Student: The binder covers a patch of strands and neighbouring loops on a WGR domain-containing protein from Kibdelosporangium. What does that surface offer a 63-residue minibinder?

The target sequence is: MRDLIVASWQKRVTWRRIRPVVKALDARQGTVLRDRRYGGRLVAPGRGITSIRQCSEDEAVEHLLEAAAKAGYGEHQVIMNGRKRSLTFEPPDGLPFLWIEFFPAGTPIRGRGPTPVPDGHTGIVFSFG

The starting binder is: SREEKEEAFFKEMGKKIEEIKAKGLNKQEEAEALAKDYDEIKPKYFPEDLGPYFVNLLKVLRQ

Predicted complex (target, then binder):
């Protein structure tokens, strides 16, 4: 495996590339619980946005597939890991890697403690890199 | 130390990525295999949330 530790200038370039995609996907829609930039020895440059949206999981998936396509992403994969659904997107040139995780009502969101997603809502975690 | 744990984690995940590449899987199968390996291995080293780290592993796999 390559060393995932990156120089500080690579971090700034990565975060700049992520910003317009955050806007294009409307990744901050709903109630934003966390929005953090990452970079360092363990976590290479990226951004994570956690939100809760008033929609079903299927509605969220359909909407975000459409939004990702409009933003320029084409190919995606659906990961079912246990009961968790997530999407990974192959970036075209100039776009960051994208991973979107979905947390249905009644389940806790990764990294946000035990409080479950409220009824009528879906938790969404965007991971950009 | 934290640094030693990070290096050990990188090495173990790197081995899994090479094993996945050797299987000749399609992209869907690779992503699923990596996610499974990550969910198994990451807690052994780091109980806390690592944010978007899985994306970094995907980048390495796709190189």

Tutor: The target's strands present hydrophobic I79, F97 and W99, while its loops carry charged residues such as E75, E90 and R110. The binder's second and third helices cover the strands, and its first helix meets target R41 and L42. Every structure and binding effect we discuss is computed, not measured. Substitutions are always in the binder, and each mutant is built on and compared with the incumbent, the best design so far.

Student: How would you describe the impact of F54→Y with R62→A on binding?

Tutor: Strongly negative, most likely. In the starting third helix, F54 rests against target I79 and W99, while R62 lies on target F97 and forms a salt bridge with target E90. The mutant cannot be placed reliably on the target, so its contacts cannot tell us which substitution does the harm.

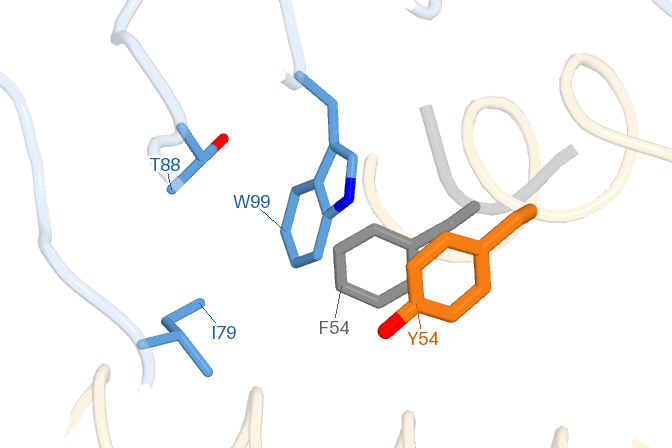
F54→Y beside target I79, T88 and W99, with the old side chain gray, the new one orange and target residues blue. Only one of the repeated predictions is pictured each time, with dashes for its possible hydrogen bonds; only those that persist from model to model count as bonds in the text.

Student: Is it true that K27→Q would leave binding unaffected?

Tutor: No, predicted binding drops. K27, in the second helix, forms salt bridges with target E75 and E90, whereas glutamine only grazes target Q77. Losing the positive charge beside two acidic residues probably accounts for it.

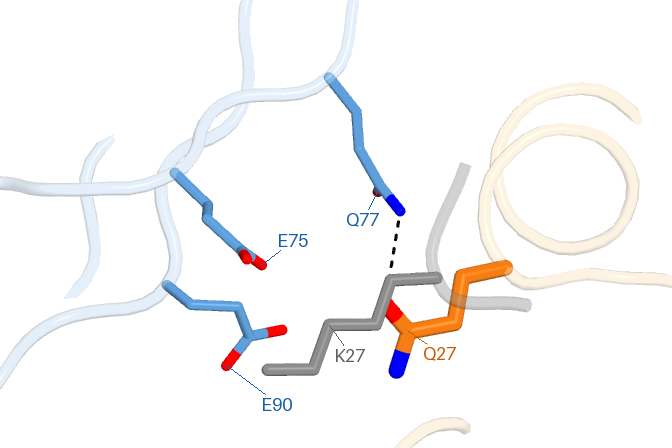
K27→Q with target E75, Q77 and E90.

Student: Would D39→Q with V55→Y strengthen the binder's grip?

Tutor: No, the modelled grip is far weaker. D39 hydrogen-bonds to target N81, and V55 nestles against target F97, W99, S127 and G129. Tyrosine may be too large for that space, but the mutant has no dependable placement, and either substitution could be responsible.

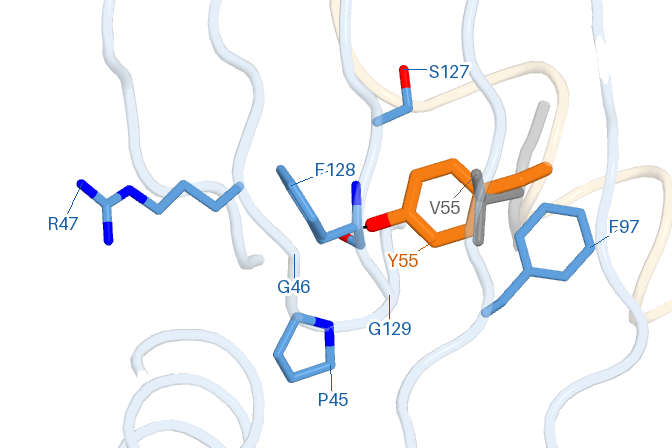
V55→Y among target residues including F97, S127 and G129.

Student: What impact would D49→E have?

Tutor: Positive, most likely, and this mutant becomes the incumbent. In the loop before the third helix, D49 pairs with target R34 and R110, yet the longer glutamate holds no lasting contact, so the local picture doesn't explain the gain. New contacts elsewhere may contribute: binder E32 meets target I79, binder Y38 meets target W99, and binder D39 pairs with target K84.

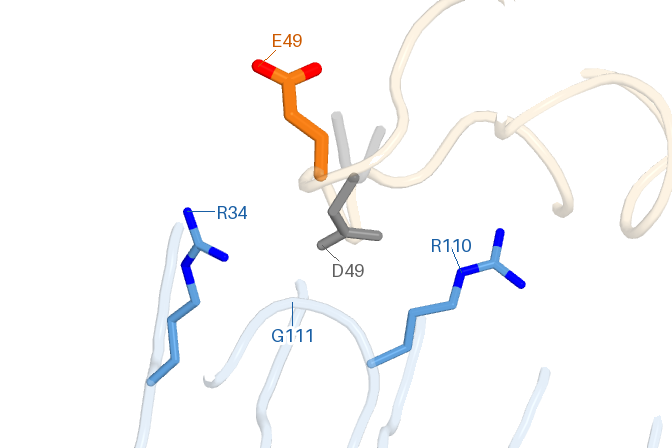
D49→E with target R34, R110 and G111.

Student: Would binding be unchanged by K27→L?

Tutor: No, it is expected to fall sharply. The salt bridge to target E75 disappears, and leucine merely brushes target Q77. Both a polar and a hydrophobic replacement fare worse, which suggests that lysine's charge is what counts.

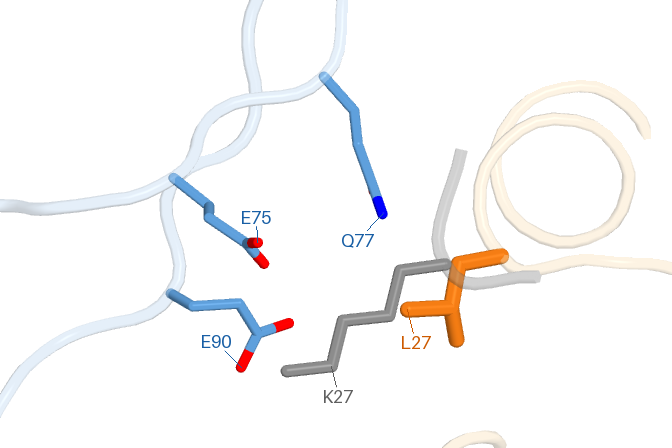
K27→L with target E75, Q77 and E90.

Student: Would E6→M with Q28→E tighten the hold?

Tutor: No, the predicted hold is much looser. In the first helix, M6 settles against target L42, which E6 only skims. But Q28 leans on target Q77 and hydrogen-bonds to the backbone of target V78, and glutamate keeps only glancing contacts. It lacks glutamine's hydrogen-bond donor, a plausible cause, though the two substitutions aren't separated.

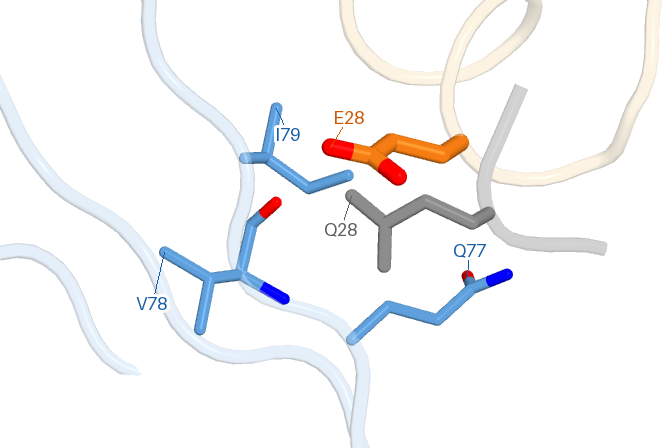
Q28→E with target Q77, V78 and I79.

Student: How would you describe the effect of L58→V?

Tutor: Very negative, by prediction. From the third helix, L58 reaches target T88 and F97, while valine keeps only F97. Binder F54 also loses target T88, and binder R62 loses target F97, so the shorter side chain seems to loosen a whole cluster.

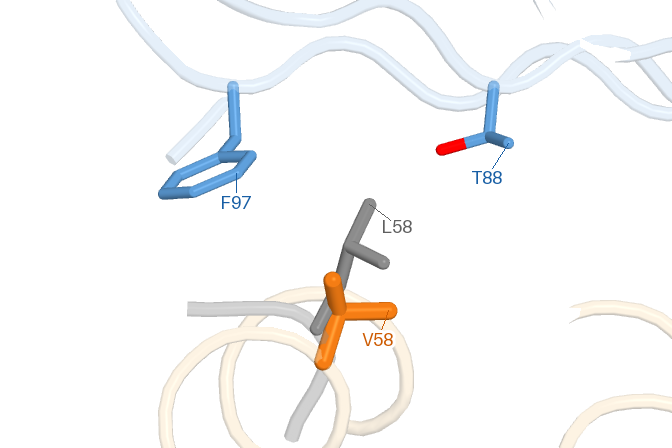
L58→V with target T88 and F97.

Student: Is it true that R2→E with A35→V would make no difference?

Tutor: No, computed binding rises greatly, and both pass into the incumbent. In the second helix, A35 touches target I79, while valine spans target I79 and W99, plausibly filling a hydrophobic gap. Binder position 2 has no stable contact either way, so valine is the likelier contributor, although neither is tried alone.

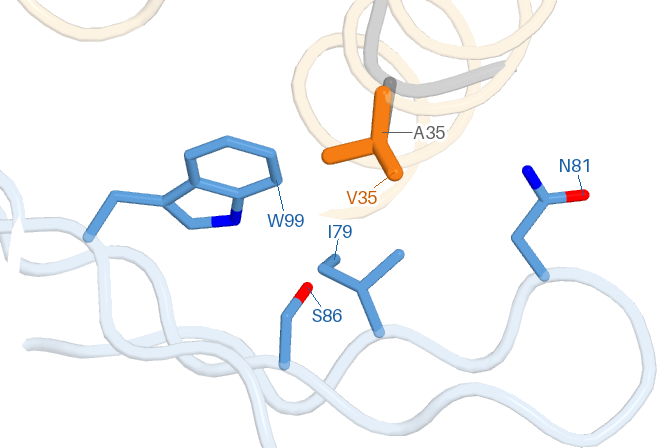
A35→V with target I79, N81, S86 and W99.

Student: Would Q28→M with P52→G strengthen the grip?

Tutor: No, it is predicted to weaken greatly. Methionine stays against target Q77, adding a hydrogen bond through its own backbone, but loses the bond to target V78. The loop residue P52 rests on target Y38 and G46, whereas glycine offers only a backbone hydrogen bond to that tyrosine. Lost packing, a floppier loop and the missing glutamine could all contribute.

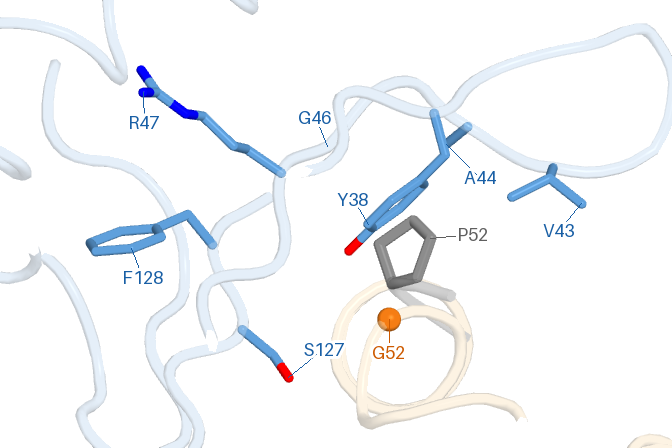
P52→G among target residues including Y38, V43 and G46.

Student: What would E49→W with L50→V do to binding?

Tutor: Very little, most likely, so the incumbent stays. In its current model, E49 pairs with target R34, while L50 touches target R110 and bonds through its backbone to target Y38. Tryptophan instead lies against that tyrosine, which valine scarcely reaches. New packing may offset the lost contacts.

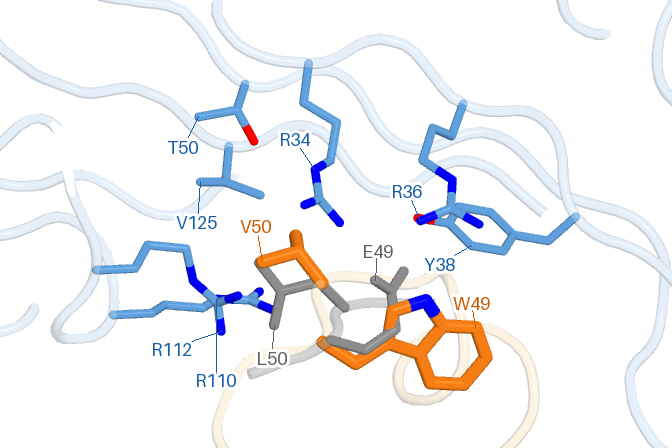
E49→W and L50→V among target residues including R34, Y38 and R110.

Student: Would the binder's Y38→F with V55→I leave binding unaffected?

Tutor: Yes, essentially, in the prediction, and neither is kept. Either aromatic ring meets target W99, and isoleucine touches target F97, L98, S127 and G129 just as valine does. The hydroxyl appears dispensable, and one extra carbon at position 55 seems tolerable.

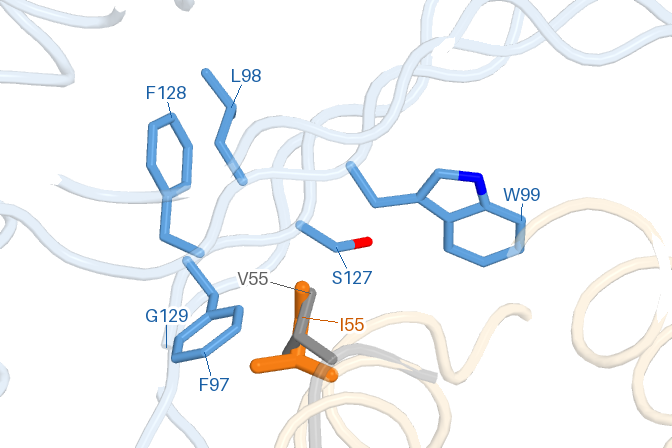
V55→I among target residues including F97, L98, S127 and G129.

Student: Would F54→V give a firmer hold?

Tutor: No, the modelled hold is far weaker. Phenylalanine spans target T88 and W99, while valine reaches only W99, and contacts around binder K27 and Q28 rearrange. Being hydrophobic is apparently insufficient here without the ring's reach.

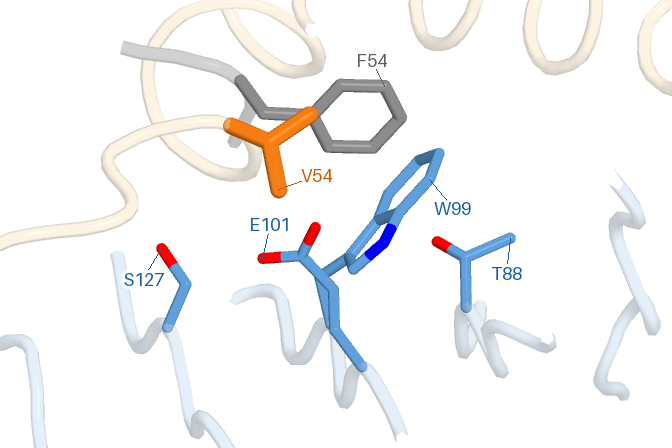
F54→V with target T88, W99, E101 and S127.

Student: How would you describe the impact of D39→S?

Tutor: Negligible, most likely, so the incumbent stands. Serine preserves this second-helix hydrogen bond to target N81. It gives up a salt bridge with target K84 but also removes a negative charge near target E101, and those effects may cancel.

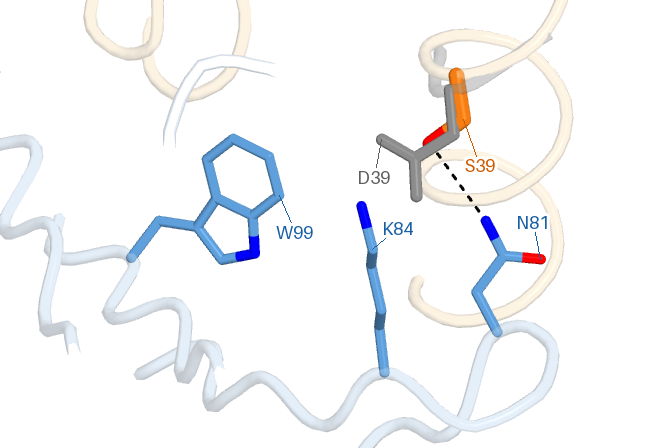
D39→S with target N81, K84 and W99.

Student: Is it true that R62→H would leave binding as it is?

Tutor: No, binding is expected to drop. Histidine still lies against target E90 and F97, but the salt bridge from this position to E90 is gone. A shorter, mostly neutral side chain probably suits that acidic partner less well.

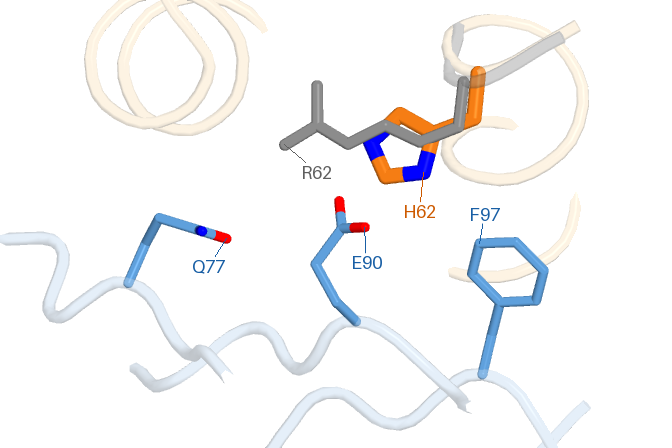
R62→H with target Q77, E90 and F97.

Student: Would D39→S together with K42→E strengthen the grip?

Tutor: Yes, predicted binding strengthens, and this becomes the incumbent. K42, in the second helix, puts a positive charge near target R110, and glutamate turns that repulsion into a salt bridge. S39 keeps the bond to target N81. Since D39→S alone changes little, the charge reversal probably supplies the gain.

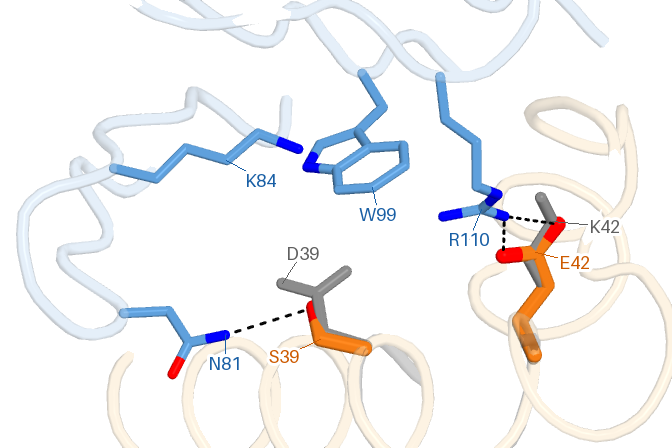
D39→S and K42→E with target N81, K84, W99 and R110.

Student: What impact would E49→V with F54→K have?

Tutor: Strongly negative, most likely. In the incumbent, E49 pairs with target R34 and R112, and F54 covers target T88 and W99. Neither replacement holds a contact, and the binder shifts, losing first-helix contacts with target R41 and L42. Lysine would be costly to bury where the ring sits, but the lost salt bridges may matter too.

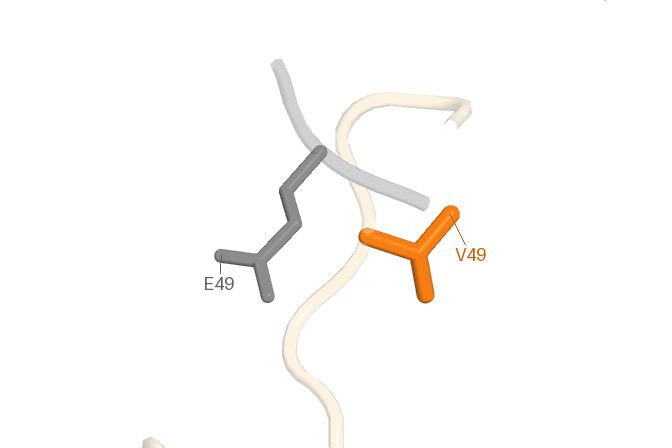
E49→V, with the old binder laid onto the new pose and no target residue near enough to draw.

Student: Would binding be unaffected by A31→S with R62→N?

Tutor: No, computed binding falls steeply. A31, in the second helix, tucks against target Q77, I79 and T88. The mutant sits differently, with serine hydrogen-bonding to target R2, while asparagine has no lasting partner to replace target E90 and F97. Either substitution could unsettle the original arrangement.

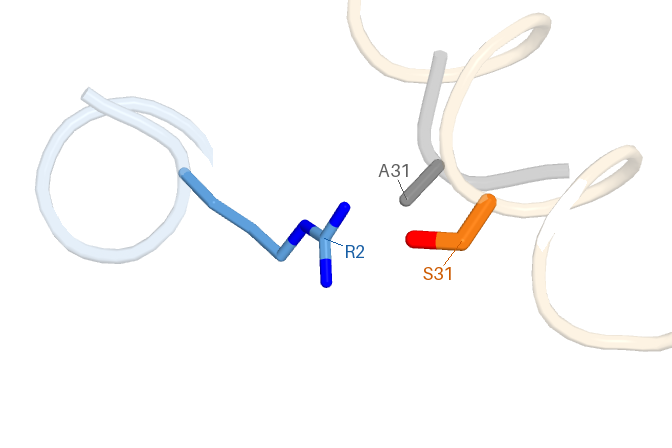
A31→S with target R2, the old binder overlaid on the new pose.

Student: Would A31→Q with F54→Y tighten the grip?

Tutor: No, the predicted grip weakens. Glutamine keeps alanine's contacts and adds hydrogen bonds to target T88 and E90. Tyrosine keeps target W99 but loses T88, and binder R62 leaves target F97. The lost packing may outweigh the new bonds, though neither substitution can be blamed alone.

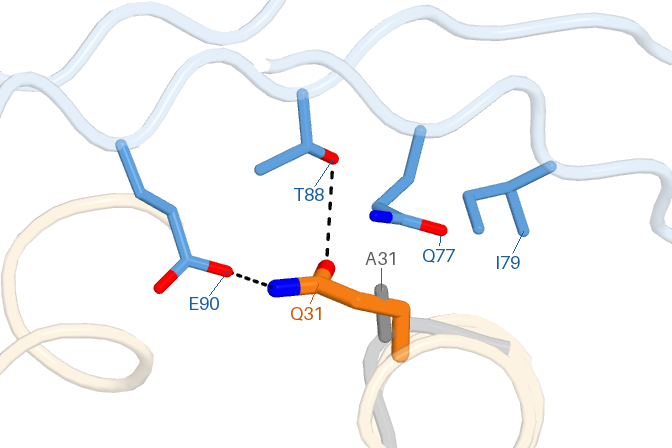
A31→Q with target Q77, I79, T88 and E90.

Student: How would you describe the impact of A31→D?

Tutor: Very negative, most likely. Alanine's contacts with target Q77, I79 and T88 give way to a different binding arrangement, in which aspartate pairs with target R2. The original site probably accommodates a negative charge poorly, especially with target E90 nearby.

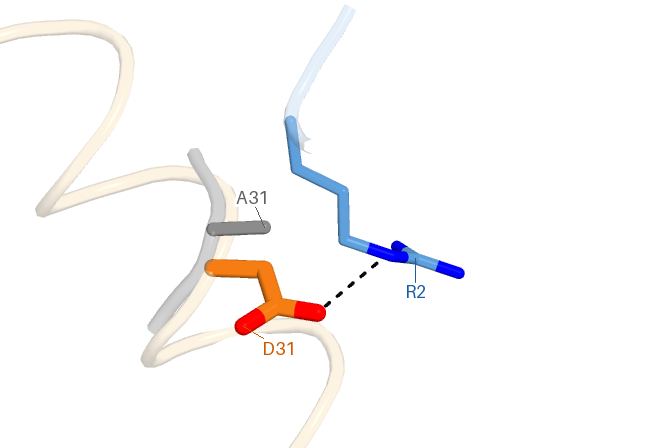
A31→D with target R2, the old binder overlaid on the new pose.

Student: Which design ranks highest overall?

Tutor: The incumbent carrying R2→E, A35→V, D39→S, K42→E and D49→E. It is predicted to bind far better than the start, with a confidently modelled interface.

Its sequence is: SEEEKEEAFFKEMGKKIEEIKAKGLNKQEEAEALVKDYSEIEPKYFPEELGPYFVNLLKVLRQ

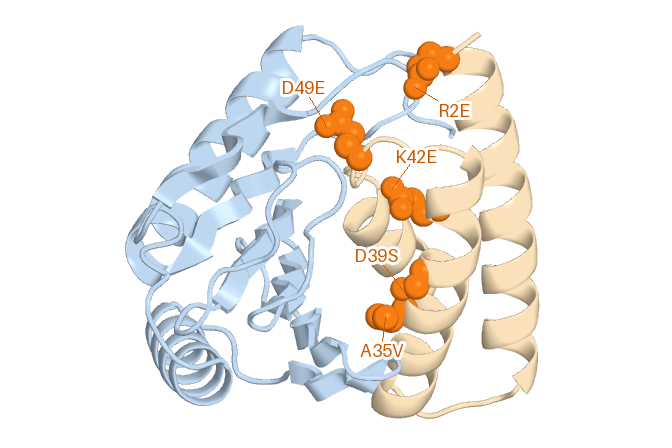
The final complex, with the target pale blue, the binder pale orange and side chains that differ from the start as orange spheres.

Student: So what does this target want from a binder?

Tutor: The predictions favor well-fitted hydrophobic side chains over target I79, T88, F97 and W99. On the binder, that means alanine at 31, valine at 35, phenylalanine at 54 and leucine at 58, with tyrosine or phenylalanine at 38 and valine or isoleucine at 55.

Around that core, they favor complementary charges: binder K27 for target E75, binder R62 for target E90, and binder E42 for target R110. Binder Q28 supplies a hydrogen bond to the target's backbone, and either serine or aspartate at 39 serves target N81. In the binder's loop, glutamate is preferred to aspartate at 49, for unclear reasons.

They disfavor shrinking binder F54 or L58, removing the positive charge at 27 or 62, and placing aspartate at 31. Replacing binder Q28 or P52, or putting tyrosine at 54 or 55 or lysine at 54, also looks risky, though that evidence comes only from paired substitutions.